Biochemist: What is the target, and how does the starting design sit on it?

Structural biologist: The target is a bacterial addiction module antidote protein of the HigA family. All structures and outcomes here come from computation, not measurement.

Target: MKMYNPPHPGEIIKGLWLDPMDITVTEAADAMGISRKTLSKIINGKGRVTPQIAVRLSITLGSSPESWLGHQAAWDLWQLEHNRPRINATPLAVSY

Starting nanobody, numbered sequentially along the chain: EVQLVESGGGLVQAGGSLRLSCVASGISIGNDIAAWYRQPPGNERDWVATIRESYTLYADSVKGRFTVSRDNAKNTLYLQMNSLEPEDTATYYCWDITRDIWGQGTLVTVSS

The two are predicted to dock like this:
Amino acid sequence: MKMYNPPHPGEIIKGLWLDPMDITVTEAADAMGISRKTLSKIINGKGRVTPQIAVRLSITLGSSPESWLGHQAAWDLWQLEHNRPRINATPLAVSY
Amino acid sequence: EVQLVESGGGLVQAGGSLRLSCVASGISIGNDIAAWYRQPPGNERDWVATIRESYTLYADSVKGRFTVSRDNAKNTLYLQMNSLEPEDTATYYCWDITRDIWGQGTLVTVSS
């Protein structure tokens, strides 16, 4: 499924969990067992939600690891298409 | 059978309002994270809003005009759309993000 301009997972973390619950980035990072710098990068759109981060988010904040990974994947695909990098890949030619 | 069913779409003149509903069956949507997306004719699904509990995020293009709410007693997610513009014409989908379930969509047409 193709999405246009999906929210970055960091925007979801900050806007739907941290800010409304008055939780600081430091408090959330401590609860996740990661550095504040790592979480801050994700929140600011500079870091990625990896599978391990997705599991930590699901434990600390809720939702599921699959949901967190899905937000990251939608963002990555949109960024790739929106920024239009030259992708050096071609379809395989096959003989039938 | 688990499904989401959107309704409330239709034809409306620019400046008008509509309220869309998304009724869940076979599951309780509770306070879980959910979203509204829209798909303009011939285009990709465009993010509209995301909600968790009573906390909401909106796309810039709809902020101030659209409001998401839910009624857990009715197992229903709502999208109130005000000050509609022709650019809001699309099929609107609700998405239960936790369970990765989409509705079938409801068409909104805004005429000038």

The nanobody's framework holds the target's N-terminal loop: Tyr37, Trp95 and Trp102 surround target Met3, Glu44 forms a salt bridge with Lys2, and Arg45 pairs backbones with Tyr4. The binder's Ile33 in CDR1, with Thr50, Arg52, Tyr55 and Leu57 in CDR2, covers a helical patch around target Ile12, Leu16 and Trp17.

Biochemist: What does mutating Thr98 to Asp in CDR3 do?

Structural biologist: The modelled interface improves, and this becomes the parent sequence. Thr98 has no steady contact, whereas Asp98 hydrogen-bonds to target Ser63. A carboxylate is a good acceptor for a serine hydroxyl, which probably outweighs binder Ile33 slipping off Leu16.

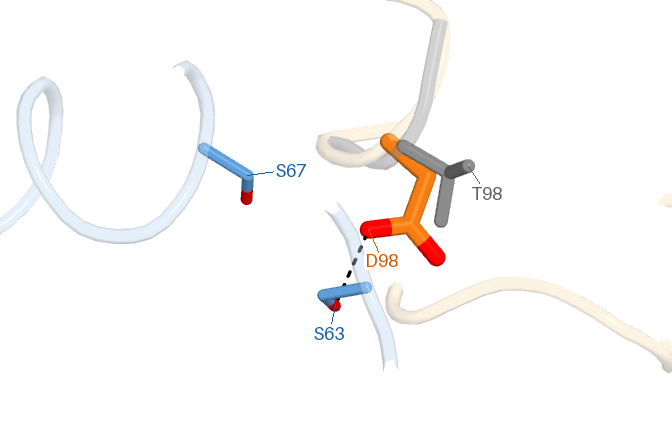
Thr98 to Asp near target Ser63 and Ser67, with the old side chain gray, the new one orange and target residues blue. Dashes in these pictures mark polar contacts in a single prediction; the text goes by what most predictions agree on, which may be fewer bonds.

Biochemist: And Arg52 to Lys with Ile97 to Val?

Structural biologist: That ranks worse, so the parent stays. Lys52 keeps arginine's contacts with target Leu16 and Trp17, but the shorter Val97 only grazes His71, which Ile97 rests against. Binder Thr50 and Tyr55 also leave Leu16. Looser packing may be the cost, though neither mutation is isolated.

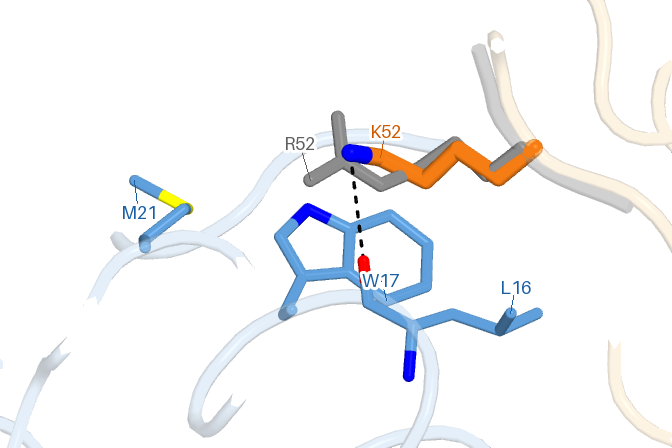
Arg52 to Lys beside target Leu16, Trp17 and Met21.

Biochemist: What about Ile97 to Thr with Asp98 to Ser?

Structural biologist: The pair is expected to help, and both enter the parent sequence. Thr97 still lies against target His71 and adds a hydrogen bond to Ser67, impossible for isoleucine's side chain. Ser98 makes little contact, but binder Asp32 takes over bonding to Ser63, and Ile33 reaches His71. The serine-rich patch seems to suit polar partners.

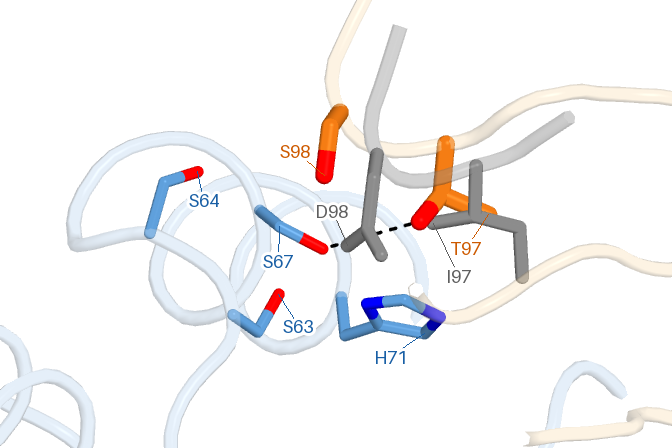
Asp98 to Ser and Ile97 to Thr by target Ser63, Ser64, Ser67 and His71.

Biochemist: Next come Ile33 to Leu and Tyr55 to His.

Structural biologist: The ranking is essentially unchanged, and the parent is kept. Leu33 retains target Trp17 and trades His71 for Ile12. His55 holds Pro20 but lacks tyrosine's contacts with Leu16 and Met21. Binder Thr50 gains Leu16 while Asp32 loses Ser63, so gains and losses may cancel.

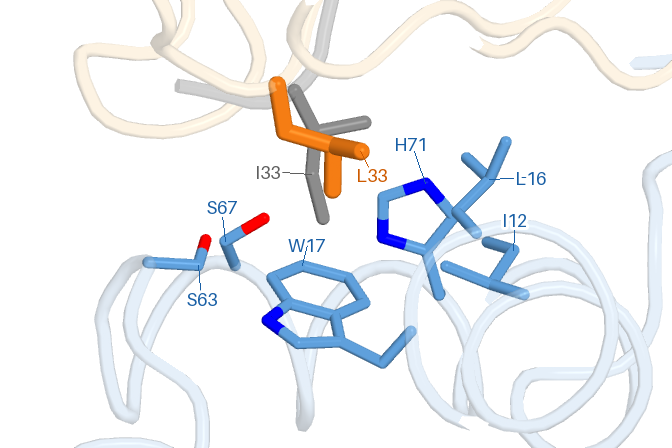
Ile33 to Leu among target Ile12, Leu16, Trp17, Ser63, Ser67 and His71.

Biochemist: Suppose Ile33 goes to Lys, Arg52 to Gly, Tyr55 to Trp and Leu57 to Val.

Structural biologist: The modelled interface deteriorates sharply, and the set is dropped. The variant cannot be placed reliably, so its contacts are unknown. Plausibly, a charge beside target Trp17 and the loss of arginine's grip on Leu16 and Trp17 undermine the hydrophobic patch.

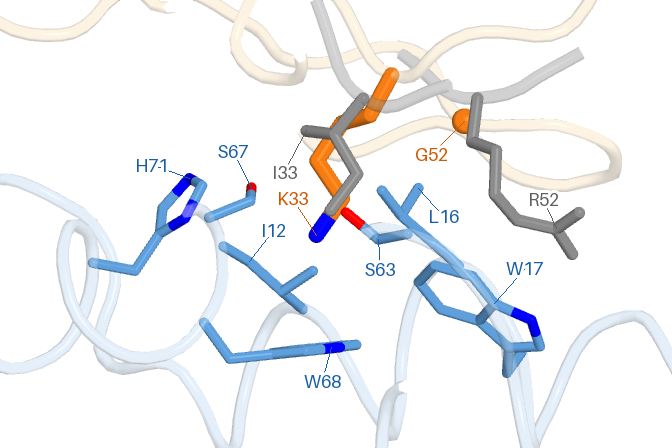
Ile33 to Lys and Arg52 to Gly, laid onto the earlier pose near target Ile12, Leu16 and Trp17.

Biochemist: How about Tyr55 to Val, Leu57 to Ser, Thr97 to Pro and Ser98 to Asn?

Structural biologist: They rank far worse and are discarded. No dependable binding arrangement emerges. Valine and serine offer less surface to cover target Leu16, and proline lacks the hydroxyl that bonds to Ser67, so both regions may suffer.

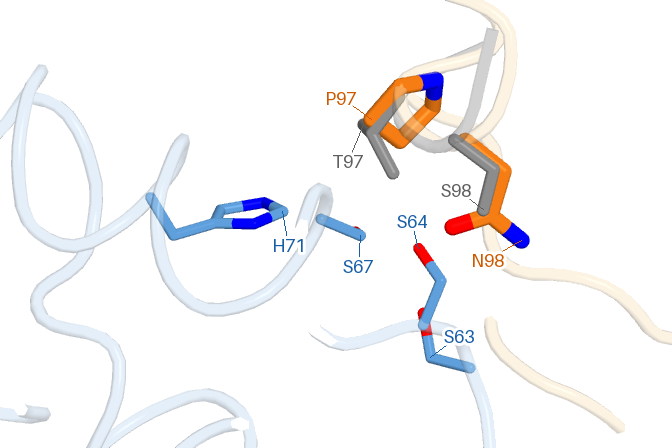
Ser98 to Asn and Thr97 to Pro, laid onto the earlier pose by target Ser63, Ser64, Ser67 and His71.

Biochemist: What happens with Leu57 to Tyr alone?

Structural biologist: It is expected to hurt, so leucine stays. Tyr57 gains a hydrogen bond to target Glu11 but gives up leucine's packing on Ile12 and Leu16. Although binder Thr50 and Ile33 pick up those residues, the new bond apparently cannot replace leucine's nonpolar fit.

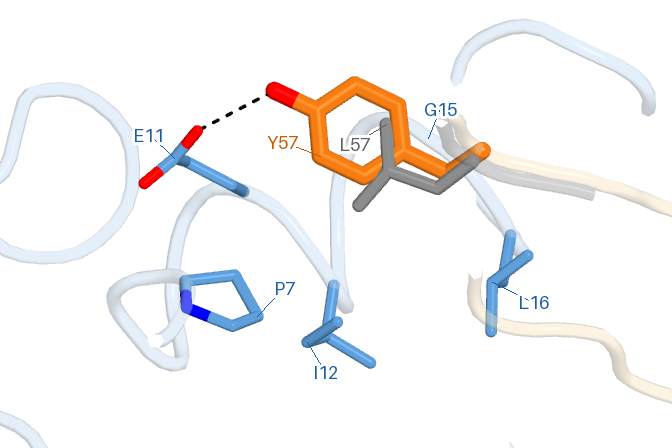
Leu57 to Tyr beside target Pro7, Glu11, Ile12, Gly15 and Leu16.

Biochemist: And Ala34 to Leu, Ser54 to Lys, Thr97 to Ile and Ser98 to Asp?

Structural biologist: This step ranks worse, leaving the parent in place. Positions 34 and 54 have no steady contact before or after. Asp98 bonds to target Ser63, but binder Asp32 lets go of it, and Ile97 keeps His71 without bonding to Ser67. That missing bond is a plausible cost.

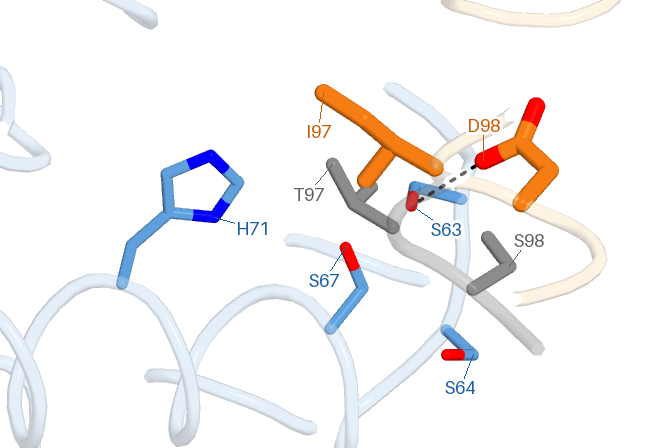
Ser98 to Asp and Thr97 to Ile near target Ser63, Ser64, Ser67 and His71.

Biochemist: Then Asp32 to Gln, Leu57 to Phe, Thr97 to Ile and Ser98 to Ala?

Structural biologist: They are expected to hurt badly and are not kept. The pose is too uncertain to read. The carboxylate facing target Ser63 and the hydroxyl facing Ser67 both disappear while a ring replaces Leu57, and any of these could contribute.

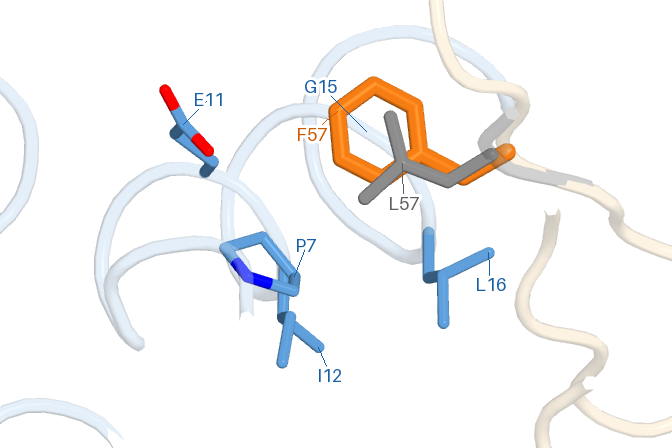
Leu57 to Phe by target Pro7, Glu11, Ile12, Gly15 and Leu16.

Biochemist: What of Thr50 to Pro with Leu57 to Met?

Structural biologist: Here the modelled interface deteriorates greatly, and the parent stands. Pro50 meets target Ile12, where threonine only skims Pro7 and Leu16, and Met57 adds Gly15 to leucine's contacts. However, binder Trp47 loses its backbone bond to Tyr4, bonding to Asn5 instead, and Arg45 leaves Met1. Proline has no backbone NH and may distort the strand, disturbing the hold on the target's N-terminus.

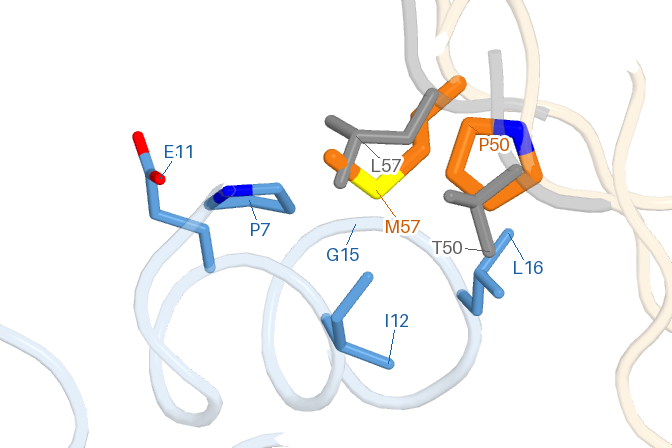
Leu57 to Met and Thr50 to Pro near target Pro7, Glu11, Ile12, Gly15 and Leu16.

Biochemist: How do Ile33 to Ser, Tyr55 to Trp, Thr56 to Val and Ser98 to Thr fare?

Structural biologist: Worse in the ranking, so none is adopted. Ser33 only brushes target Trp17 and His71, where isoleucine packs, and Trp55 keeps Pro20 without Leu16 or Met21. Positions 56 and 98 remain marginal. Lost hydrophobic cover is the likely explanation.

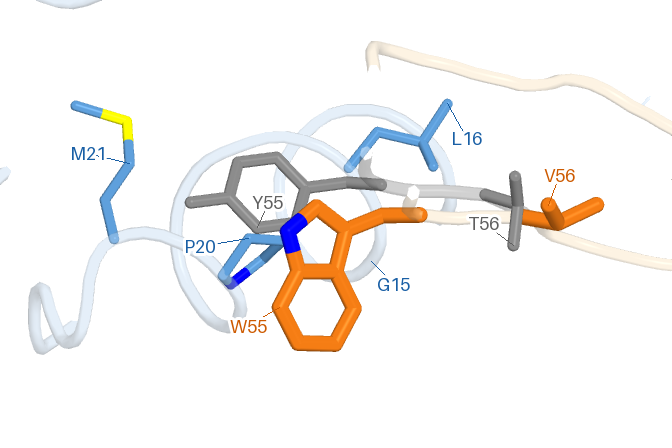
Tyr55 to Trp and Thr56 to Val beside target Gly15, Leu16, Pro20 and Met21.

Biochemist: And Ile33 to Leu, Ala34 to Leu, Tyr55 to His and Ser98 to Asp?

Structural biologist: The modelled interface improves, and all four join the parent sequence. Leu33 contacts target Ile12, Trp17 and Ser63, His55 keeps only Pro20, and Leu34 makes no steady contact. Asp98 replaces serine's glancing touch with hydrogen bonds to Ser63 and Ser64, including Ser64's backbone, while binder Asp32 releases Ser63. Since Leu33 with His55 is neutral, Asp98 alongside the retained Thr97 may be responsible, though Leu34 could help indirectly.

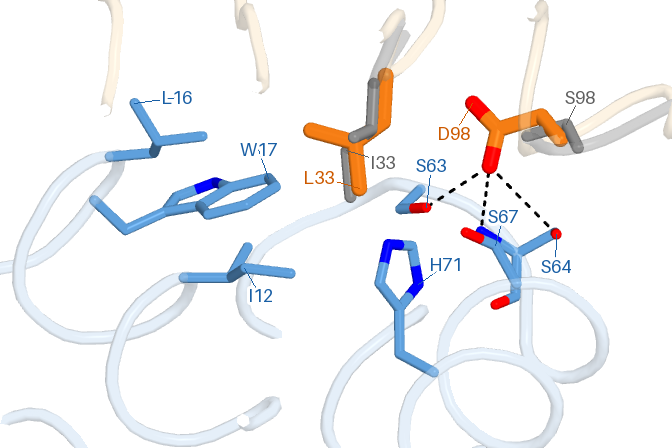
Ile33 to Leu and Ser98 to Asp among target Ile12, Trp17, Ser63, Ser64 and Ser67.

Biochemist: What if Ile51 becomes Asn, and Leu57, Thr97 and Asp98 all become Ala?

Structural biologist: That variant ranks worse and is set aside. Position 51 stays peripheral, while Ala57 loses target Glu11 and Ile12 and scarcely reaches Leu16. Ala97 and Ala98 still touch the target, but their methyl groups cannot hydrogen-bond. Binder Asp32 bonds to the serines instead, apparently without making up for these losses and a weaker hold on Tyr4.

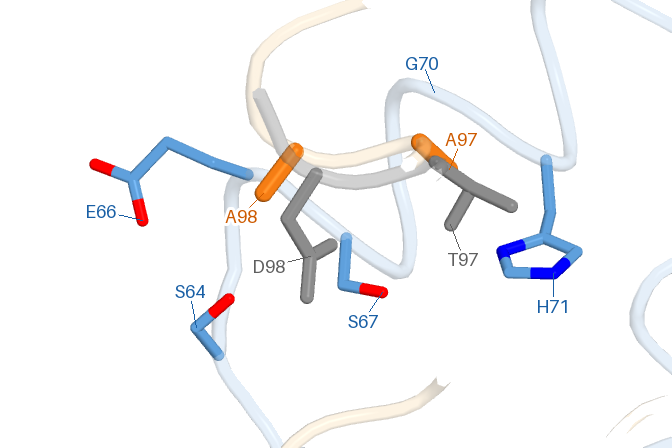
Asp98 to Ala and Thr97 to Ala, with the old binder laid onto the new pose, near target Ser64, Glu66, Ser67, Gly70 and His71.

Biochemist: And Leu33 to Phe by itself?

Structural biologist: It is expected to hurt severely, so Leu33 remains. The ring keeps leucine's contacts and adds target Leu16 and His71, yet binder Asp98 loses a hydrogen bond and packing with Ser64. Extra bulk may push CDR3 out of position, although the contacts hardly explain so large a drop.

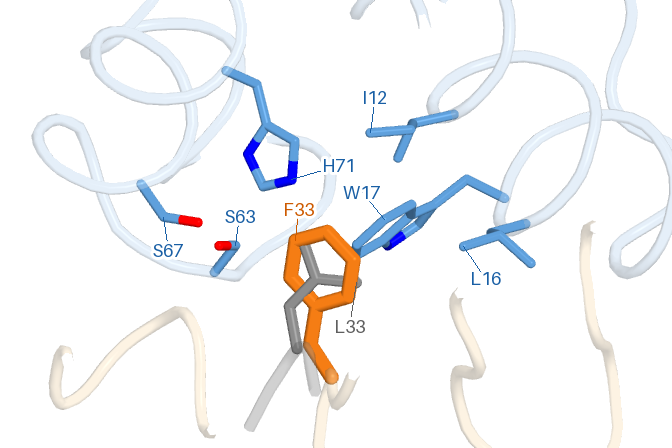
Leu33 to Phe among target Ile12, Leu16, Trp17, Ser63, Ser67 and His71.

Biochemist: What does Leu57 to Phe do alone?

Structural biologist: The modelled interface deteriorates, and the parent is retained. Phe57 keeps target Glu11 and Leu16 but loses Ile12, which tyrosine also misses. A flat ring seems to fit here less well than branched leucine.

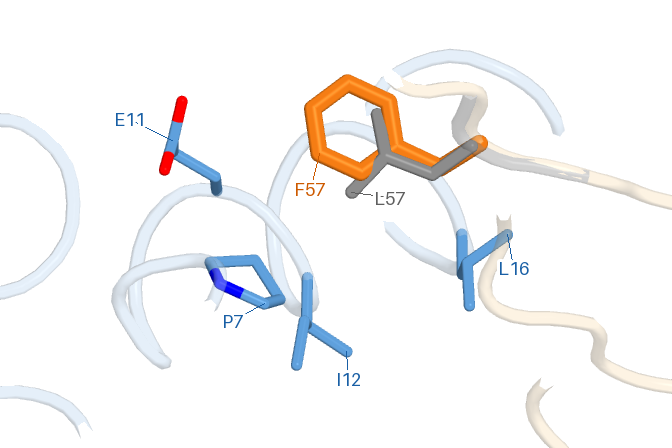
Leu57 to Phe beside target Pro7, Glu11, Ile12 and Leu16.

Biochemist: And Thr56 to Ile?

Structural biologist: It ranks about level, and threonine stays. Either side chain only grazes target Leu16, so added hydrophobicity probably has little to act on.

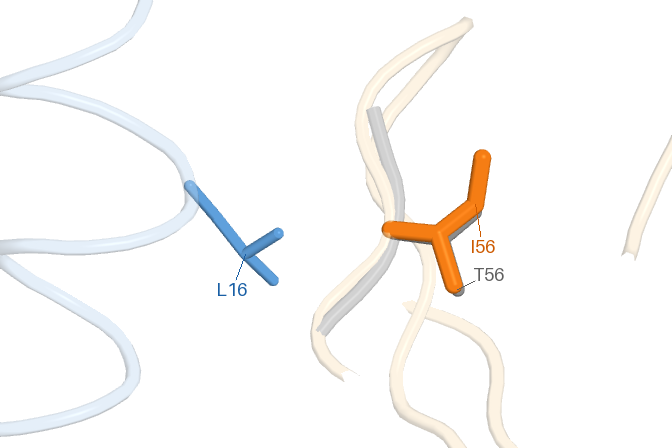
Thr56 to Ile near target Leu16.

Biochemist: Which design is best overall?

Structural biologist: The current parent sequence, carrying Leu33, Leu34, His55, Thr97 and Asp98. It ranks far better than the start, and its predicted interface is confident.

Final nanobody: EVQLVESGGGLVQAGGSLRLSCVASGISIGNDLLAWYRQPPGNERDWVATIRESHTLYADSVKGRFTVSRDNAKNTLYLQMNSLEPEDTATYYCWDTDRDIWGQGTLVTVSS

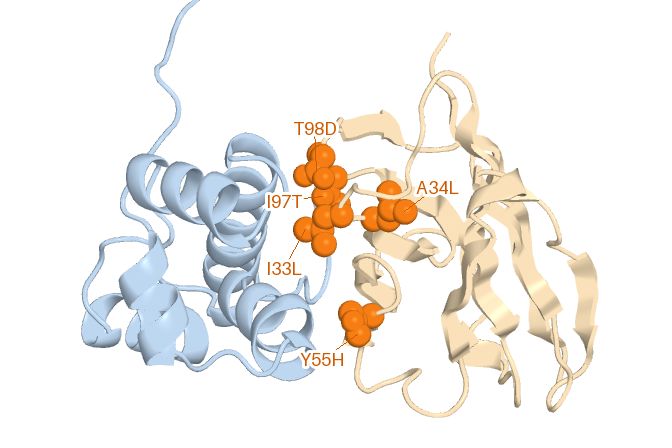
The final complex, with the target pale blue, the binder pale orange and side chains that differ from the start as orange spheres.

Biochemist: So what does this target want from a binder?

Structural biologist: The predictions favor keeping the framework's hold on the target's N-terminus, with aromatic residues around Met3 and backbone pairing from binder Arg45 and Trp47 to Tyr4. The target's Ile12, Leu16 and Trp17 patch suits medium aliphatic side chains, Leu or Ile at binder position 33 and Leu at 57, with Arg52 alongside. Its Ser63, Ser64 and Ser67 suit short polar partners, with Thr97 and Asp98 together in the best design. Binder position 56 tolerates Ile, and 55 accepts His alongside Leu33.

The predictions disfavor Phe at 33 and Phe or Tyr at 57. Combinations that shrink those positions, remove Thr97's hydroxyl or put proline at 50 also fare poorly, though individual blame is uncertain. Extra contacts do not guarantee a better predicted interface, especially when existing hydrogen bonds are lost.